# Designing a minibinder against a HEPN domain protein

The target is a HEPN domain-containing protein from Halomonadaceae.

Target sequence: MPDRLLTIAQEQLDATPTDQARLRSAINRAYYAAFLTARAYCEQKQLPAGTGASHEKVIGSLIDRRDLARYGNQLNDMKRLRHKADYDWDRDVSHRDAKKTLKTCRELVAFFQLINPPAE

Starting binder sequence: SEEEEELEEIEIAIKILLARLKDLRAELKSVDNSKDSEKQRKQLMEDIVQAMSLLRRYRKKKKKVEAEASQ

The two are predicted to dock like this:
């Protein structure tokens, strides 16, 4: 599921230089891929963010672990960008910023998948 | 091109694992030797072992892919 979200985000980004709907959709889908992957990690490691945990609970669980705080802070930054992409209609999202967002979210997905490989 | 994409993914994983090890080692160095921190130290050591094992596997995979690409 996260891989499909990242693929869709990349397709939206590649289809446009300036289309706000596509750029904002790419940011939203990329963030959700990173969030779901981080939440799955928290569930498997039995961190306080359990099944159905909110964005704040997932981020907080990562930040409270000093060895994971870097990634929790990155996810929080991406959450803020996703919120702006969804609700801040006064400013255009640049292609460059959407591209950077997708890169960061892809790295977060790769990190959590790498350190939490599937049992089977 | 498939080999190039595979090598790129392997390089990203290696970069992530090296950064992970740096963060884990720094955290382990900062945790004191008290009994209250014993569980945290154990968890950090296990995470370091896991990251080193993964790094070793990806470095092996890189060499294998590189050898195949040169043939």
């Amino acid at each position: 599921m996260p891989d499909r979200l990242l693929t869709i985000a990349q397709e939206q980004l590649d289809a446009t230089p300036t289309d706000q709907a596509r750029l904002r959709s790419a940011i939203n889908r990329a963030y959700y891929a990173a969030f779901l992957t981080a939440r799955a990690y928290c569930e498997q490691k039995q961190l306080p963010a359990g099944t159905g945990a909110s964005h704040e609970k997932v981020i907080g669980s990562l930040i409270d672990r000093r060895d994971l705080a870097r990634y929790g802070n990155q996810l929080n930054d991406m959450k803020r960008l996703r919120h702006k992409a969804d609700y801040d209609w006064d400013r255009d999202v640049s292609h460059r910023d959407a591209k950077k967002t997708l890169k960061t979210c892809r790295e977060l997905v790769a990190f959590f998948q790498l350190i939490n490989p599937p049992a089977e | 091109s498939e080999e190039e994409e595979e090598l790129e993914e392997i390089e990203i994983a290696i970069k992530i694992l090296l950064a992970r090890l740096k963060d884990l080692r720094a955290e382990l160095k900062s945790v004191d030797n008290s009994k209250d921190s014993e569980k945290q130290r154990k968890q950090l050591m296990e995470d370091i072992v896991q990251a080193m094992s993964l790094l070793r596997r990806y470095r092996k995979k890189k060499k294998k892919v590189e050898a195949e690409a040169s043939q």

Every structure and binding outcome here is computed, and none is measured.

## The binder's first helix and its neighbours

Would the binder substitutions R20K, S30V and L54Y tighten or loosen the grip on the target?

Result: Loosen it, the prediction says, relative to the template, meaning the best design so far and for now the starting sequence. In helix 1, position 20 keeps its positive charge and position 30 loses a hydroxyl, while helix 2 gains an aromatic ring at 54. Neither design can be placed reliably on the target, so contacts cannot explain the loss.

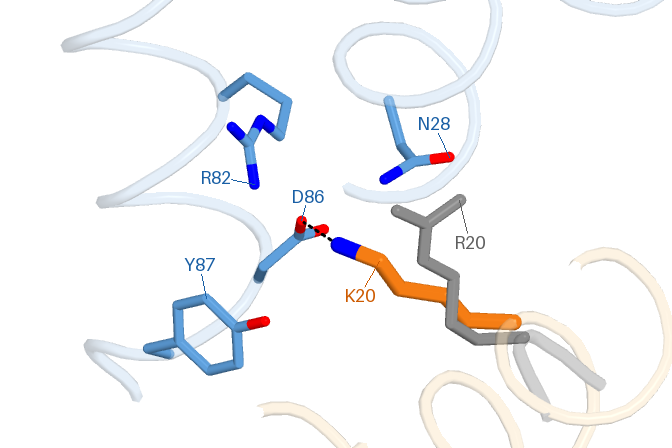
Binder R20K near target N28, R82, D86 and Y87, with the old binder laid onto the new pose, the old side chain gray, the new one orange and target residues blue. These views use one predicted model apiece and draw its polar contacts as dashes; a bond that most other predictions lack is treated as absent in the text.

What is the impact of R20M and S30W on binding strength?

Result: Predicted binding strength decreases. Two polar side chains on helix 1 become hydrophobic, one of them very bulky. Such groups generally help only when they can be buried, and this variant finds no dependable docking position.

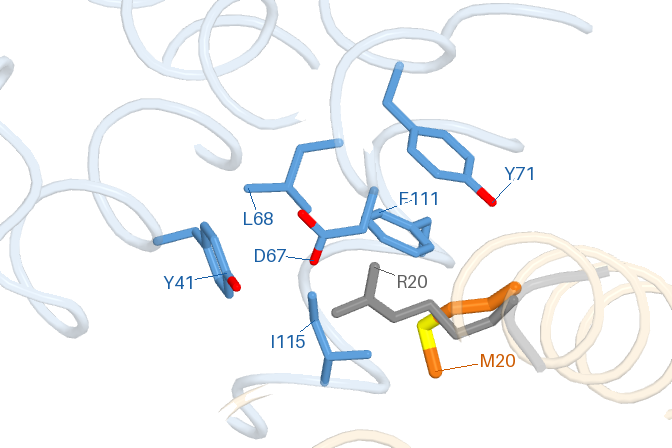
Binder R20M with target Y41, D67, L68, Y71, F111 and I115.

Should L17P with E27K be considered a gain-of-binding variant?

Result: No, it is predicted to lose binding. Proline tends to disrupt a helix, and lysine reverses the charge at binder position 27. Either could hurt helix 1, but the binder's placement is too uncertain to tell.

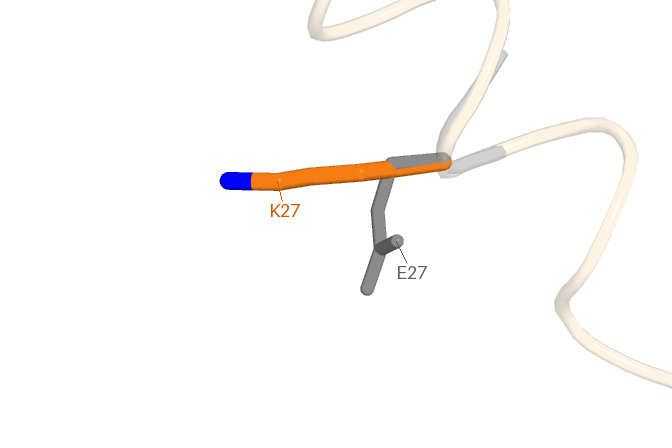
Binder E27K, with the old binder laid onto the new pose.

What do L24F and E27D do to the interaction with the target?

Result: They loosen the modelled interaction. Helix 1 gains an aromatic ring at 24 and a shorter acid one turn along. There are still no trustworthy contacts to interpret.

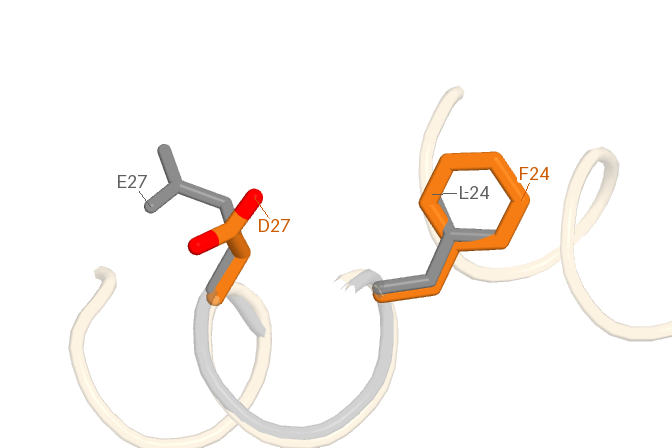
Binder L24F and E27D, with the old binder laid onto the new pose.

True or false: with L17Q and E27N, the binder no longer binds as well as the template?

Result: True, it is expected to bind less well. Neutral amides replace a hydrophobic side chain and an acid on helix 1. Asparagine is a relatively poor helix former, which may contribute, but the complex remains ill defined.

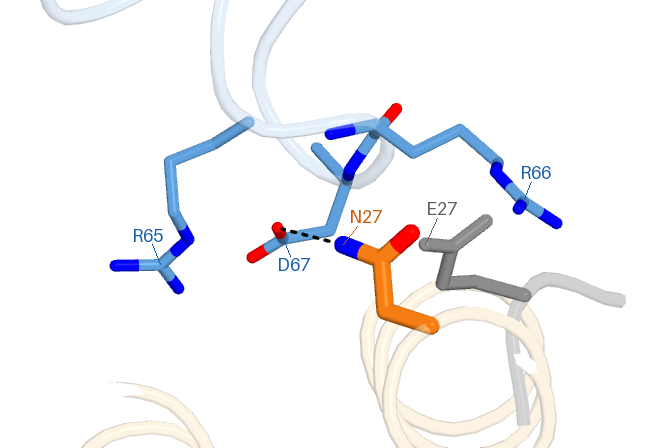
Binder E27N with target R65, R66 and D67.

Would L17H and E27Q tighten or loosen the grip?

Result: Loosen it, by prediction, again without a settled placement. Every replacement of binder L17 has accompanied a loss, which hints that the leucine is useful, although position 27 changes each time too.

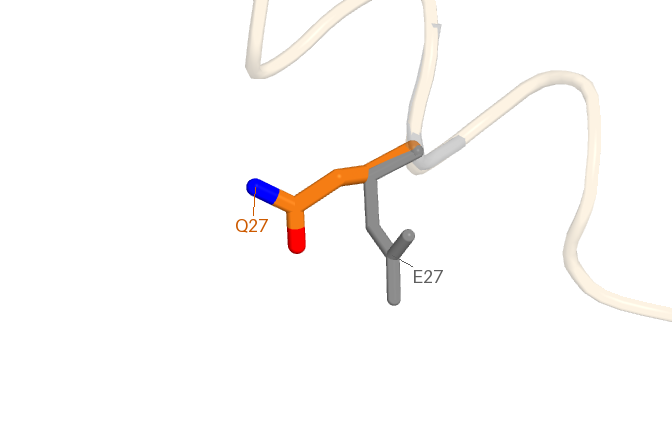
Binder E27Q, with the old binder laid onto the new pose.

How does E27K alone affect binding strength?

Result: Computed binding strength decreases. This time the loss belongs to one substitution. A long, positive side chain seems to suit binder position 27 less well than glutamate, though no reliable contacts show why.

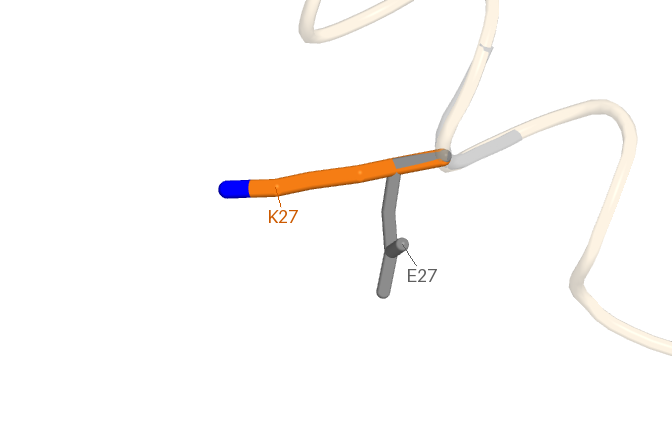
Binder E27K, with the old binder superimposed on the new pose.

Do R20N, E27W and Q50F make a gain-of-binding variant?

Result: No, the variant loses predicted binding. It removes two charges from helix 1 and puts a large aromatic group on each helix, yet its position on the target stays unresolved. The starting design remains the template.

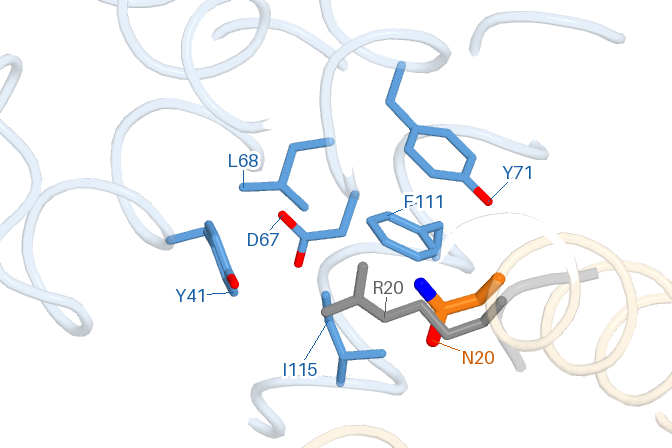
Binder R20N with target Y41, D67, L68, Y71, F111 and I115.

## Around target F111, L114 and I115

What do E9A and I16L do to the interaction?

Result: They tighten the predicted interaction, and this variant becomes the template. The binder now has a well-defined placement, in which L16 on helix 1 rests against target A110, F111 and L114, a hydrophobic stretch of helix. Binder A9 makes no consistent contact.

Leucine may fit that surface better than isoleucine, which branches close to the backbone. Both new residues also favor helix formation, however, and neither is tested alone.

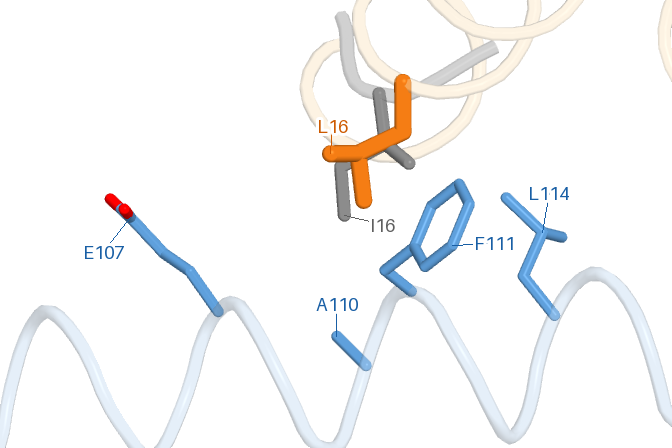
Binder I16L with target E107, A110, F111 and L114.

True or false: with D47Y and Q50R on helix 2, the binder no longer binds as well as the template?

Result: True, it is predicted to bind far less well. In the template, binder D47 forms a salt bridge with target K45, despite lying near the like charge of target D67, and binder Q50 grazes target I115 and P117. The variant has no reliable placement. Removing the acid and adding a positive charge nearby may turn attraction to target K45 into repulsion.

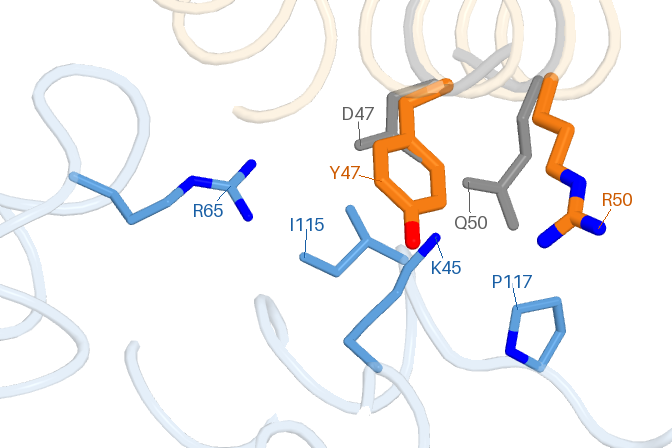
Binder D47Y and Q50R, laid onto the earlier design's pose, with target K45, R65, I115 and P117.

Would A13G, R20Y and Y58Q tighten or loosen the grip?

Result: Loosen it, in the prediction. In the template, binder A13 on helix 1 and Y58 on helix 2 both lean on target L114. Binder R20 lies against target F111 and I115 and makes a salt bridge and a backbone hydrogen bond with target D67, though the positive target R65 is close.

The variant no longer docks convincingly. Glycine and glutamine offer target L114 less hydrophobic surface, and tyrosine cannot form the salt bridge, so any of the three could be responsible.

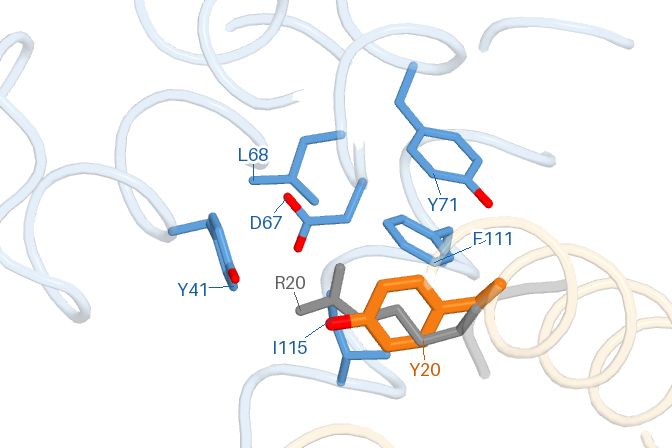
Binder R20Y with target Y41, D67, L68, Y71, F111 and I115.

What is the impact of Q43T on binding strength?

Result: Predicted binding strength is essentially unaffected, and the template keeps Q43. Neither side chain at this helix 2 position holds a contact with the target, which probably explains the indifference.

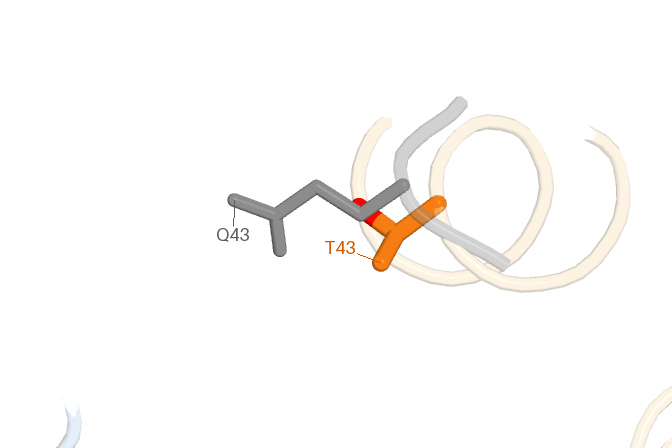
Binder Q43T, with no target residue close enough to draw.

## Around target D67, R70 and Y71

Should D23Y with Y58V be considered a gain-of-binding variant?

Result: No, it is predicted to lose a great deal of binding. Binder D23 on helix 1 forms a salt bridge with target R70 in the template, which tyrosine cannot reproduce. Valine at 58 may be too short to reach target L114. The placement becomes uncertain, and the two effects cannot be separated.

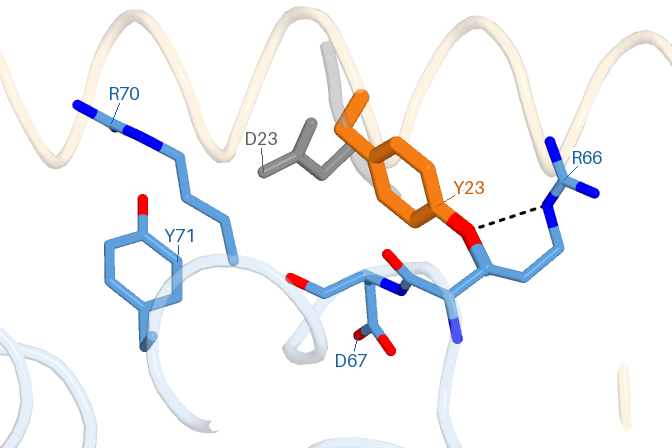
Binder D23Y with target R66, D67, R70 and Y71.

What do A19Q, R20Y and V65T do to the interaction?

Result: They greatly tighten the modelled interaction, and all three enter the template. Binder Y20 lies against target D67, F111 and I115, giving up arginine's salt bridge and hydrogen bond. Binder position 19 trades a glancing contact with target Y71 for one with R70, while binder position 65 on helix 2 has no lasting contact before or after.

Elsewhere, binder E27 gains packing against target R65 and a hydrogen bond to the backbone of R66. Binder L16 loses touch with target A110 and F111, and binder D23 loses its bridge to target R70.

Tyrosine plausibly covers the hydrophobic patch without being repelled by target R65, but no variant isolates it. R20Y also appears in the earlier loss with A13G and Y58Q, so the accompanying substitutions matter.

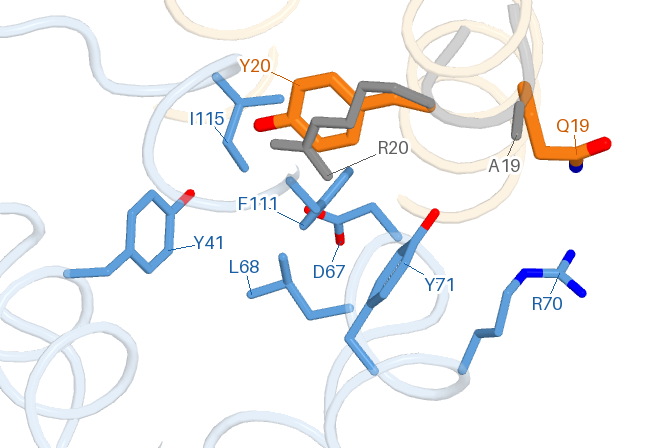
Binder R20Y and A19Q with target residues including D67, R70, Y71, F111 and I115.

## The target loop at R65 and R66, and the binder's second helix

True or false: with E27D and Q50L, the binder no longer binds as well as the template?

Result: True, it is expected to bind far less well. In the template, binder E27 touches target R65 and holds R66 through a salt bridge and a backbone hydrogen bond, while binder Q50 hydrogen-bonds to target K45. The variant cannot be placed with confidence. Leucine's side chain cannot hydrogen-bond, and the shorter aspartate may hold its charge awkwardly beside the loop.

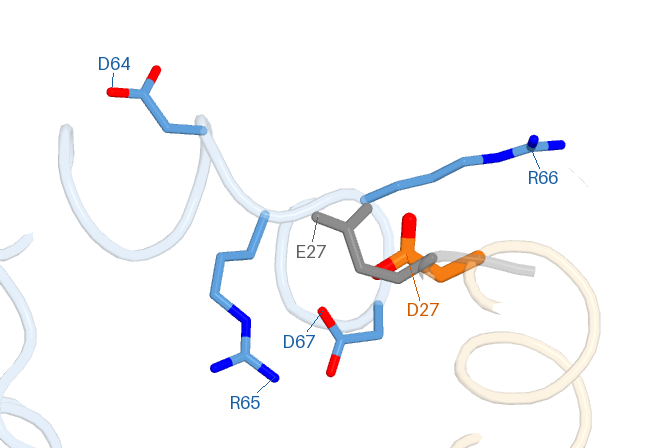
Binder E27D with target D64, R65, R66 and D67.

Would Q40E tighten or loosen the grip?

Result: Loosen it sharply, according to the prediction. Neither residue at this helix 2 position makes a persistent target contact, yet the interface shifts. Binder L16 exchanges target L114 for A110 and F111, binder D23 regains its bridge to target R70, and binder E27 loses its packing on target R65 and its hydrogen bond to the R66 backbone. The added negative charge may act indirectly, but the contacts do not clearly explain so large a loss.

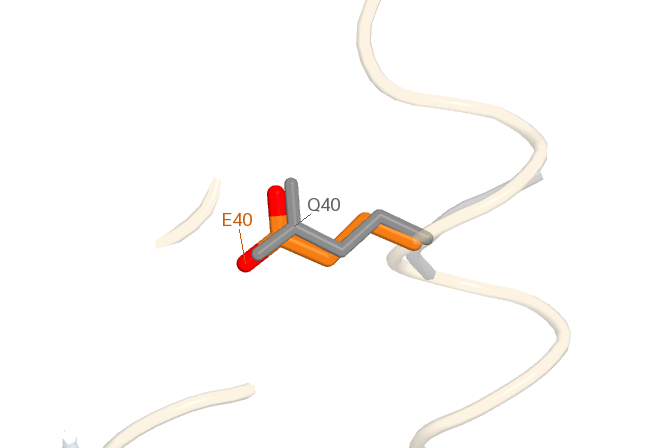
Binder Q40E, with the old binder laid onto the new pose.

What is the impact of E27A on binding strength?

Result: Predicted binding strength increases greatly, and this variant becomes the template. Glutamate's salt bridge and hydrogen bond with target R66 disappear, as does its contact with R65, and binder A27 nestles against target R66 and D67. Binder L16 recovers target A110 and F111, and binder D23 again pairs with target R70. Meanwhile, binder Y20 leaves target D67, and binder D47 loses its bridge to target K45.

The same gains at binder L16 and D23 accompany Q40E, so they cannot be the whole explanation. More likely, a small, uncharged, helix-favoring residue lets helix 1 sit close to a loop carrying both kinds of charge. That fits the earlier losses with K, D, N, Q and W at 27, all larger than alanine, although those arise on other templates and only lysine is tested alone.

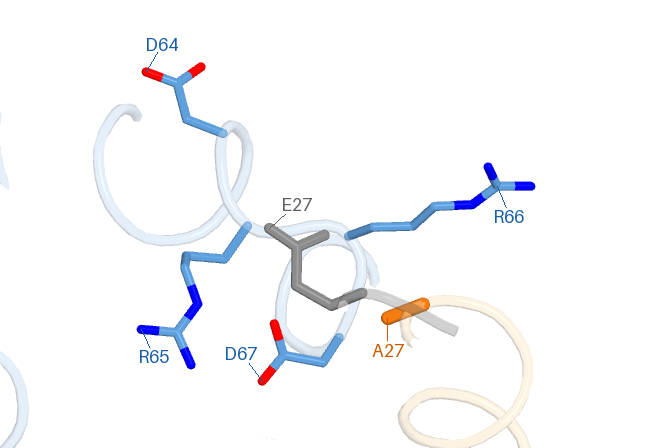
Binder E27A with target D64, R65, R66 and D67.

On this template, should Q43T be considered a gain-of-binding variant?

Result: No, predicted binding is about the same, and the substitution is not kept. Binder position 43 again makes no consistent target contact with either side chain.

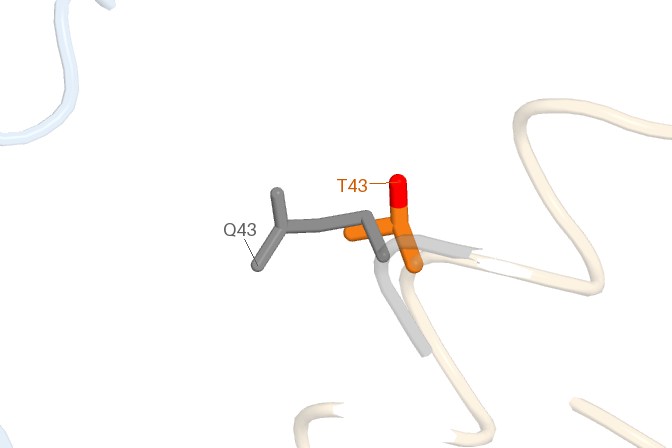
Binder Q43T, with no target residue within drawing distance.

## The whole interface

The best design carries E9A, I16L, A19Q, R20Y, E27A and V65T. It is predicted to bind far better than the starting design, with a confidently modelled interface.

Final binder sequence: SEEEEELEAIEIAIKLLLQYLKDLRAALKSVDNSKDSEKQRKQLMEDIVQAMSLLRRYRKKKKKTEAEASQ

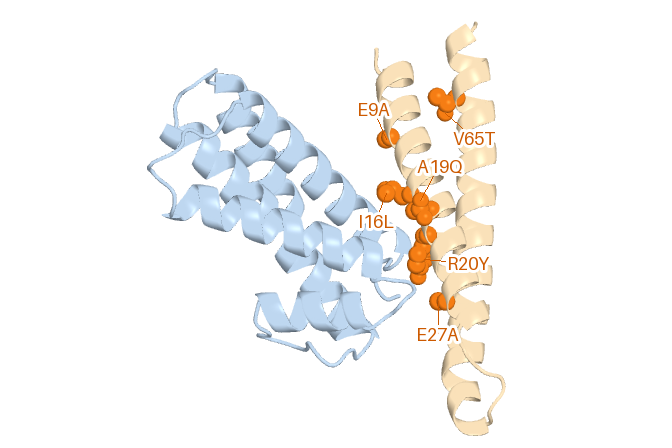
The final complex, with the target pale blue, the binder pale orange and side chains that differ from the start as orange spheres.

What, then, does this target want from a binder? The predictions favor hydrophobic cover for its helical patch, supplied mostly by helix 1. Binder A13, L17 and Y58 meet target L114, binder L16 meets target A110 and F111, and the aromatic binder Y20 meets target F111 and I115.

Around the charged loop, they favor a small, neutral residue at binder position 27, the clearest single-substitution gain, with polar partners on either side. Binder D23 supplies an acid for target R70 and a hydrogen bond to target Y71, and binder S30 hydrogen-bonds to target R66. Binder Q19 rests on target R70, while binder L24 and L44 sit against target D67.

The predictions disfavor lysine at binder position 27 and glutamate at 40. With less certainty, because the substitutions come in groups, they also disfavor other large or charged residues at 27 and replacing binder A13, L17, D23, L24, S30, D47, Q50 or Y58. As position 27 suggests, a close fit can be worth more in these predictions than a salt bridge.